# Side-chain swaps in a minibinder against a pterin pyrophosphokinase

The target was 2-amino-4-hydroxy-6-hydroxymethyldihydropteridine pyrophosphokinase from Candidatus Pelagibacterales.

Target sequence: MIHLNIGSNLSSKHGTKFENISIAINLLVEGKLRIKKISSFYETPSYPNKDLPKFVNLGLMVEYNFSYSRLLKKISIIERKIGRIKSKKNDPRVCDIDIIDFNGLIKKNSTLELPHPRCYNRNFVLYPIREIDPNWIHPILKKNVDFLIRELNQKARIEITRLHKSVII

Starting minibinder: MLKKIAKEAKKRAGISPKSEFTPILWKDDGSTYYHFRFVNPNKKSKDNKYAHFVQVKEKDGKITIKSVKKLPRDKDQ

Here is the predicted structure of the unmutated complex.
Amino acid sequence: MIHLNIGSNLSSKHGTKFENISIAINLLVEGKLRIKKISSFYETPSYPNKDLPKFVNLGLMVEYNFSYSRLLKKISIIERKIGRIKSKKNDPRVCDIDIIDFNGLIKKNSTLELPHPRCYNRNFVLYPIREIDPNWIHPILKKNVDFLIRELNQKARIEITRLHKSVII
Amino acid sequence: MLKKIAKEAKKRAGISPKSEFTPILWKDDGSTYYHFRFVNPNKKSKDNKYAHFVQVKEKDGKITIKSVKKLPRDKDQ
């Protein structure tokens, strides 16, 4: 299984954050990802500057029959498309799509690191994974997602809020 | 219900009724939000080159079109 994470902090309207994420999911499916599970939306403060709009993230558990390199190229195209959606409010280009774990592959080169190098310490990554794949084991650390969440500092556990359940029909 | 909302969304957004759709939905503040990607499946149509992304809010049977965006499709579609 492949774990992706999608985030946005658009401030113009509540629906704008969710709209960008929904467009990203649809474009990924068009790009031959097969979605197995979608997490709820999770909300976290902007860091380091908490005066900025809050982030909304969700996790995807997917299958993909092509290479991680091909997926990275697709993600880059999708992020550029979403960043080019014009708005009179200068909507941010921020719809970040991250590959967290690609079938347990461990890989590092100048352009890529798998699993995502900082996922073990990110509440907005770990909480979605616990919801949709509670038996997930970090490919390098060999720790389950519940263990990684317990290792977060208390502030990281308190500042994250589960918002809504996502449903694909 | 989903097909009914999609039909109404196509009608109000001026999108071909023949367009197929991929839905994502969630609930917030007592409303249901539908995010459709509409594509005309006719490969000979100019509309096949684009997807319409339509956000619809539904509350107590009332349907509101929140946004309509048109994006070119990738050529490996």

All structures here were predicted, and every verdict on binding was computed from their interfaces rather than measured.

## P23V, L25I and H35D

On the binder's first strand, P23 touched target I169 and L25 paired its backbone with target V167. On the second, H35 lay against target E19 and S22.

The calculation favored this mutant over the start, making it the running best. Binder D35 hydrogen-bonded to target S22 and N26, binder T22 also bonded to N26, and the strand pairing shifted to target I168. Valine and isoleucine suit strands better than proline does, which may have helped.

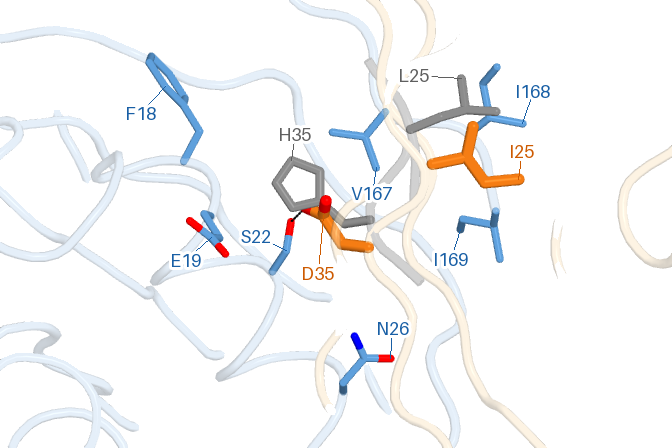
H35D and L25I near target S22, N26 and I168, with old side chains gray, new ones orange and target residues blue. Throughout, dashed lines are the polar contacts of just the one model drawn; the description keeps to bonds found in a majority of the models.

## K27R, D28N and Q77F

Binder K27 paired its backbone with target S166, D28 formed a salt bridge with target K165, and the tail residue Q77 grazed target E30 and K74.

This mutant was far less likely to bind, by the model, and could not be placed reliably. Neutralizing D28 or putting an aromatic ring beside charged residues may have contributed.

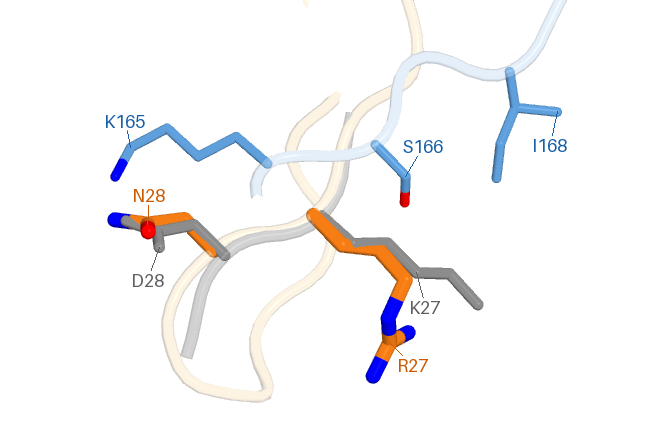
K27R and D28N laid onto the earlier pose, near target K165, S166 and I168.

## I25T, F36H, L71R and D74N

Binder I25 lay along target I168, and F36 brushed target N26. Binder L71 skimmed target K81, with which D74 formed a salt bridge.

The swaps were predicted to be very damaging, leaving no trustworthy complex. Adding a positive charge near K81 while removing its acidic partner was one plausible cause.

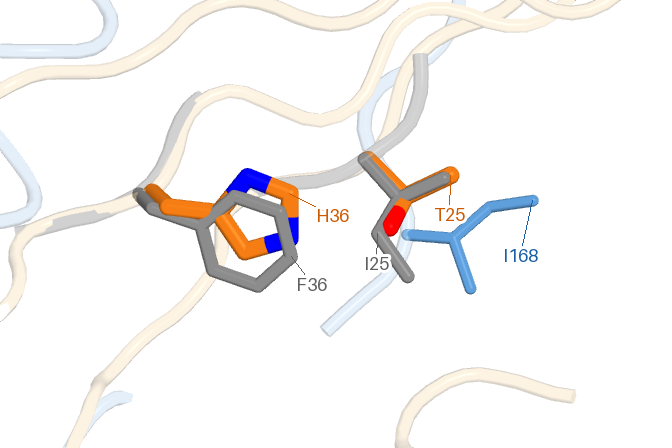
I25T and F36H, with target I168.

## I24H, R37Y, F53N and K69E

Binder I24 rested on target S22 and I25, and F53 on target I23 and L27. Binder R37 and K69 formed salt bridges with target E30 and E19, respectively.

The calculation strongly disfavored the mutant and found no dependable pose. It had made two nonpolar contacts polar and put an acid beside E19, either of which could be costly.

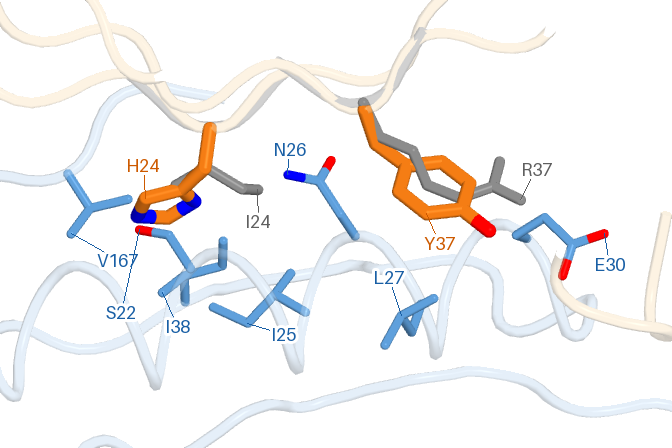
I24H and R37Y laid onto the earlier pose, near target S22, I25, N26 and E30.

## D28P and D74E

These binder aspartates formed salt bridges with target K165 and K81, respectively.

Replacing them was computed to be unfavorable. Both bridges vanished, and the strand pairing slipped back to target V167. Binder E74 only skimmed K81 despite keeping its charge, suggesting that side-chain length mattered there.

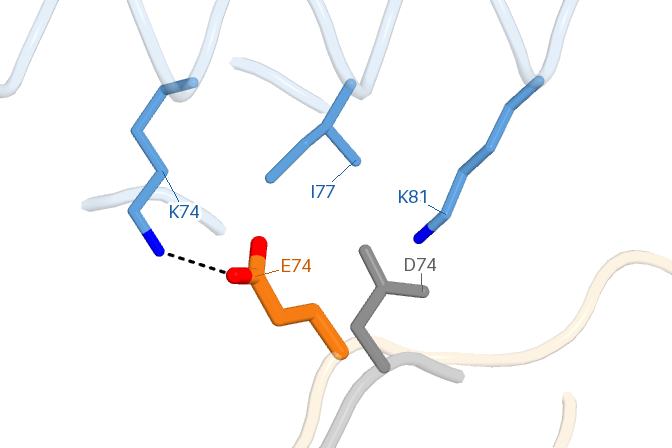
D74E, with target K74, I77 and K81.

## I24V and Q77N

Binder I24 sat against the target helix at S22 and I25, while Q77 lightly touched target E30 and K74.

By the model, this mutant was far more likely to bind, and it became the running best. Binder V24 kept the same partners, and N77 settled against target E30. Shorter side chains may have fitted more closely, but the contacts changed too little to explain so large a gain.

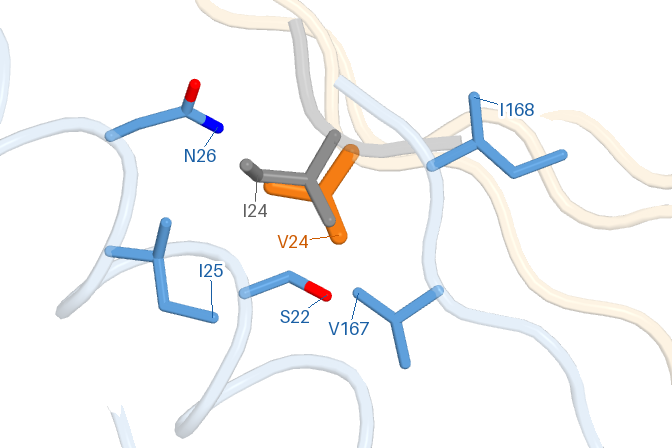
I24V, with target S22, I25, N26 and I168.

## V23Q, V24Y, K27Q and P72D

Binder V23 grazed target N26, I168 and I169, and V24 rested on target S22 and I25. Binder K27 paired with target S166, while P72 brushed target K81.

This combination was computed to be highly unfavorable, and its placement was uncertain. Tyrosine may have been too bulky for the space valine filled.

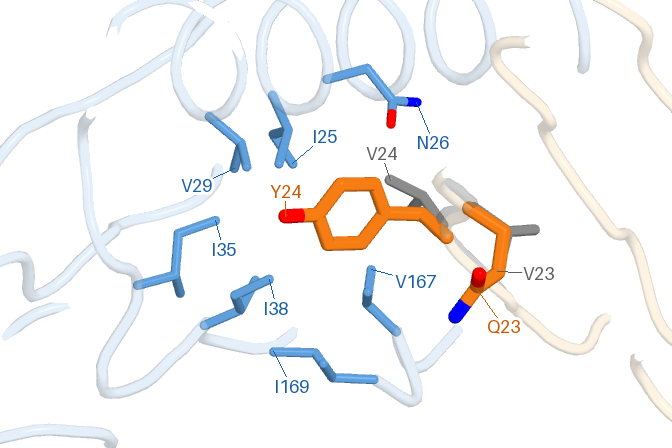
V24Y and V23Q, with target I25, N26, V167 and I169.

## T22I and P72S

Binder T22 hydrogen-bonded to target N26, and P72, on the fourth strand, made glancing contact with target K81.

The pair was strongly disfavored by the calculation. Binder I22 touched target N26 and V29 but had no hydroxyl to offer, while S72 still grazed K81. The lost hydrogen bond was a likely cause, though removing proline could also have loosened the binder.

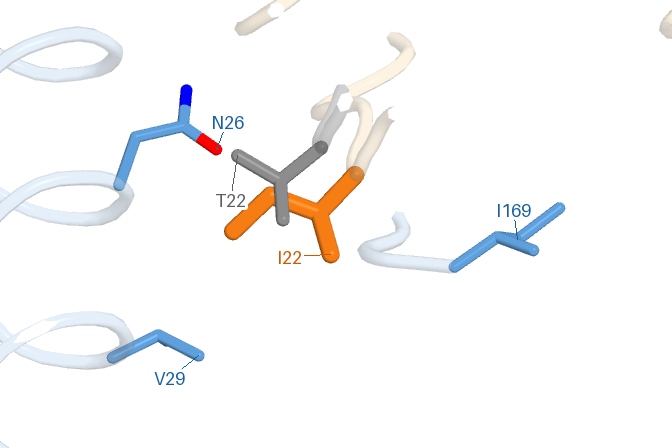
T22I, with target N26, V29 and I169.

## V23A, Q55N and D74S

Binder V23 skimmed target N26, I168 and I169, Q55 lay against target E19, and D74 formed a salt bridge with target K81.

Heavy damage to binding was predicted. Binder N55 still reached E19, but A23 grazed only N26, and S74 scarcely met K81. Losing the charge pair seemed the clearest explanation.

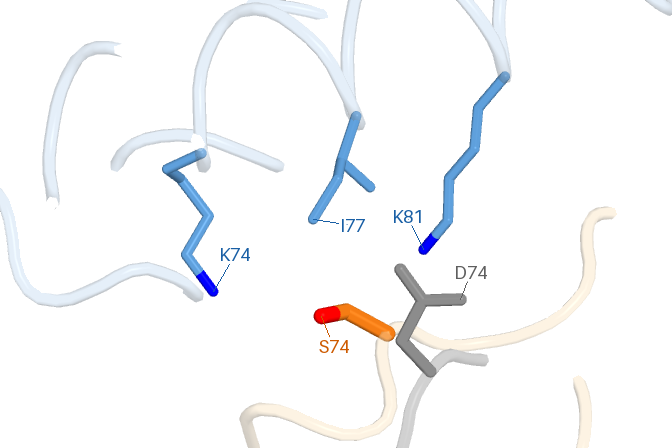
D74S, with target K74, I77 and K81.

## V23N, D28S, R37Q and N77D

Binder V23 lay loosely near target N26. Binder D28 and R37 formed salt bridges with target K165 and E30, respectively, and N77 also touched E30.

The swaps were predicted to be tolerated, with about no change, and the running best stayed. Binder S28 and Q37 replaced the bridges with hydrogen bonds, N23 gained a backbone hydrogen bond with N26, and D77 lost steady contact. Neither bridge appeared essential when a polar contact remained.

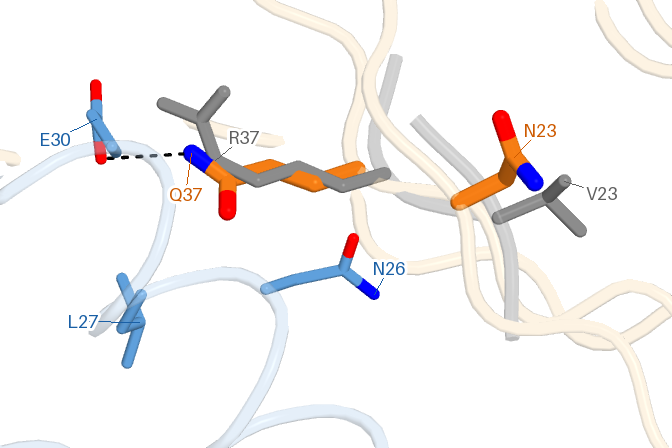
R37Q and V23N, with target N26, L27 and E30.

## V23A, I25K, L71Y and D74A

Binder V23 and I25 ran along the target's terminal strand, where I25 paired with I168. Binder L71 touched target K81 and I85, and D74 bridged to K81.

Binding was far less likely, by the model, which produced no reliable complex. A charge beside the nonpolar strand and the loss of K81's acidic partner were both plausible liabilities.

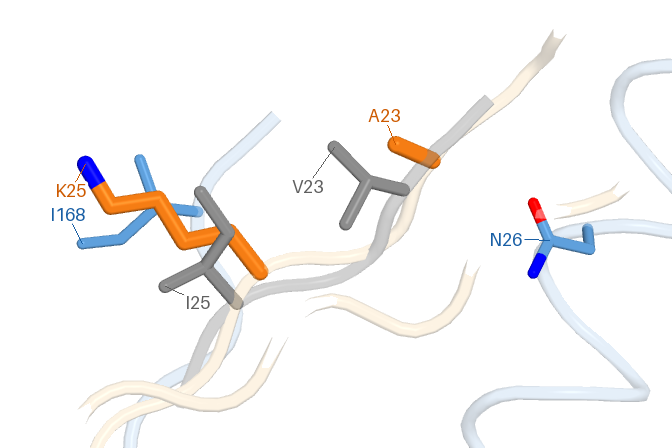
I25K and V23A, with target N26 and I168.

## F53E, D74E, D76N and N77D

On the binder's third strand, F53 covered target I23 and L27. In its tail, D74 bridged to target K81, D76 brushed target K74, and N77 touched target E30.

The calculation disfavored this mutant by a wide margin and left its pose unresolved. Glutamate probably made a poor substitute for a ring against two hydrophobic side chains.

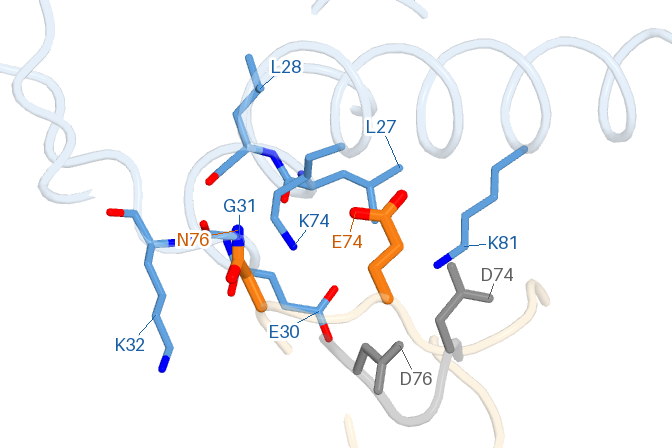
D74E and D76N laid onto the earlier pose, near target E30, K74 and K81.

## W26D, L71Y and D74S

Binder W26 lay against target F18, F41 and K165. Binder L71 contacted target K81 and I85, and D74 paired with K81.

These swaps were predicted to be severely damaging, and no credible pose emerged. Aspartate could hardly replace tryptophan's broad aromatic surface, although both accompanying swaps had also appeared in disfavored mutants.

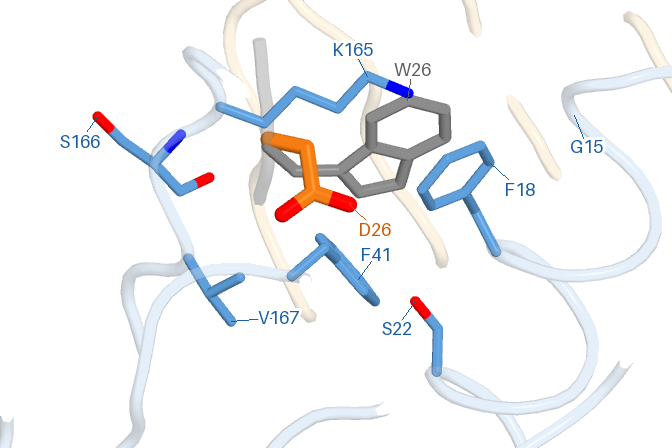
W26D laid onto the earlier pose, near target F18, F41 and K165.

## V24N and D35T

Both binder residues faced the same target helix, V24 touching S22 and I25, and D35 hydrogen-bonding to S22 and N26.

The result was computed to be very unfavorable, with no convincing placement. Asparagine brought polarity to a nonpolar contact, and threonine may not have reproduced aspartate's bond to S22.

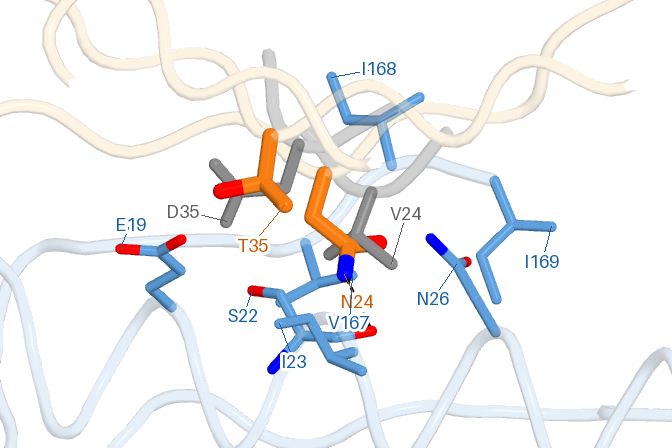
V24N and D35T, with target E19, S22, N26 and I168.

## T22N and K27R

Binder T22 hydrogen-bonded to target N26, and K27 paired its backbone with target S166.

The model rated this mutant much less likely to bind. Binder R27 kept the backbone pairing, whereas N22 merely brushed target N26 and V29. As with T22I, the missing hydrogen bond was the likelier cause, so polarity alone seemed insufficient there.

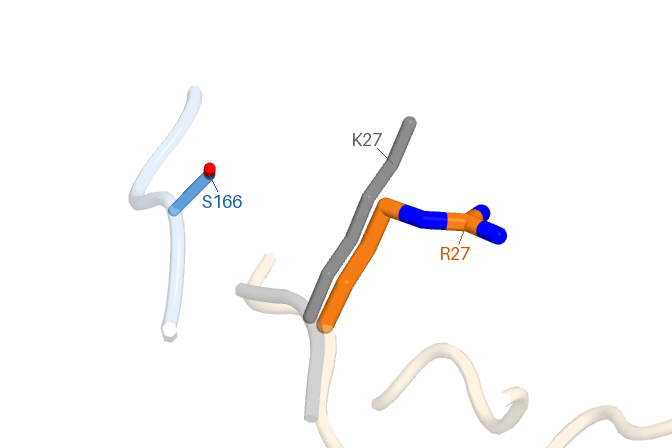
K27R, with target S166.

## A13S, Y33K, R37M and K69F

Binder A13 and Y33 had no lasting target contact. Binder R37 bridged to target E30, while K69 bridged to target E19 but sat near the like-charged target K86.

This set was predicted to be advantageous and became the running best. Binder K33 took over the E19 bridge, F69 met target H14 and I23, and M37 lay against target N26 and E30. Binder S13 stayed off the interface. The first strand shifted, pairing binder V23 with target I169. Moving the lysine plausibly kept an attraction while relieving a repulsion, though no swap was tested alone.

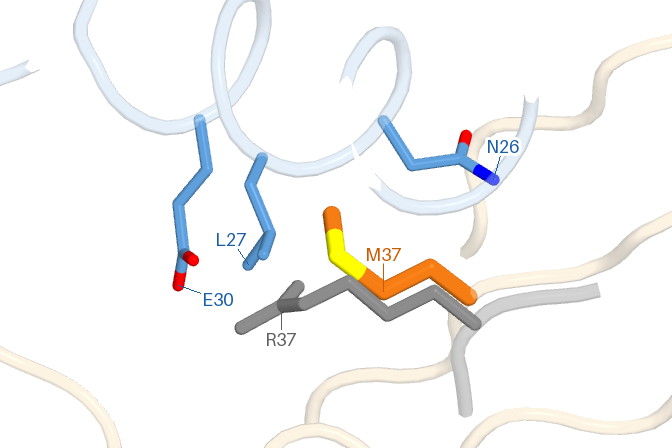
R37M, with target N26, L27 and E30.

## L2F and R73E

In the binder's helix, L2 touched target I169. In its tail, R73 formed a salt bridge with target E30.

The calculation came down strongly against the pair. Neither new residue held a steady contact, and the strand pairing shifted back to target I168. Repulsion between binder E73 and target E30 was a likely contributor.

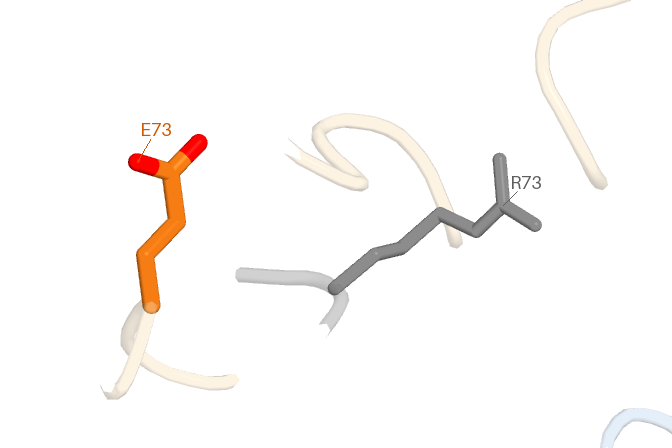
R73E, with the old binder laid onto the new pose and no target residue close enough to draw.

## V24I, M37Y, S67A and D74N

Binder V24 nestled against target S22, I25 and I168, and M37 against target N26 and E30. Binder S67 grazed target H14, and D74 bridged to target K81.

This mutant was computed to be far less favorable, and its pose was unreliable. Extra bulk against the target helix or the neutralized aspartate could have been responsible.

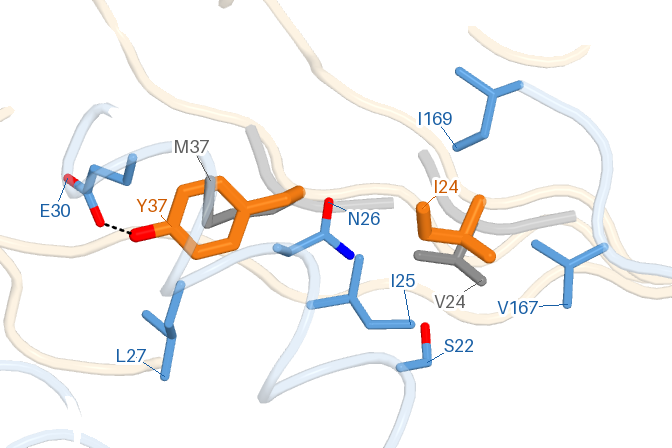
V24I and M37Y, with target S22, I25, N26 and E30.

## The final design and what the predictions favored

The overall best carried A13S, P23V, I24V, L25I, Y33K, H35D, R37M, K69F and Q77N. It was far more likely to bind than the start, by the model, and its predicted interface was confident.

Final sequence: MLKKIAKEAKKRSGISPKSEFTVVIWKDDGSTKYDFMFVNPNKKSKDNKYAHFVQVKEKDGKITIKSVFKLPRDKDN

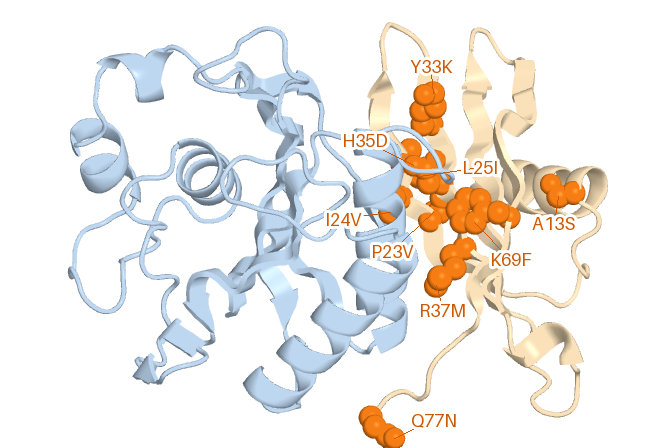
The whole final complex, with the target pale blue, the binder pale orange and side chains differing from the start as orange spheres.

The predictions favored a binder strand, with branched nonpolar residues at 23 and 25, pairing with target V167 and I169. A compact valine at binder 24 suited target S22 and I25. Aromatics covered the hydrophobic patches: binder W26 on target F18 and F41, F53 on I23 and L27, and F69 on H14 and I23.

Around these, the calculation favored hydrogen bonds from binder T22 to target N26 and from binder D35 to target S22. It also favored salt bridges from binder K33, R73 and D74 to target E19, E30 and K81, respectively. Binder 37 accommodated flexible arginine, glutamine or methionine.

Because swaps always came in groups, the warnings were inferences. The predictions argued against bulky or polar residues at binder 24, tyrosine at 37, small polar or acidic replacements for W26 and F53, and an acid at 73. Every mutant that replaced binder T22 or D74 was disfavored, even when the replacement was chemically similar.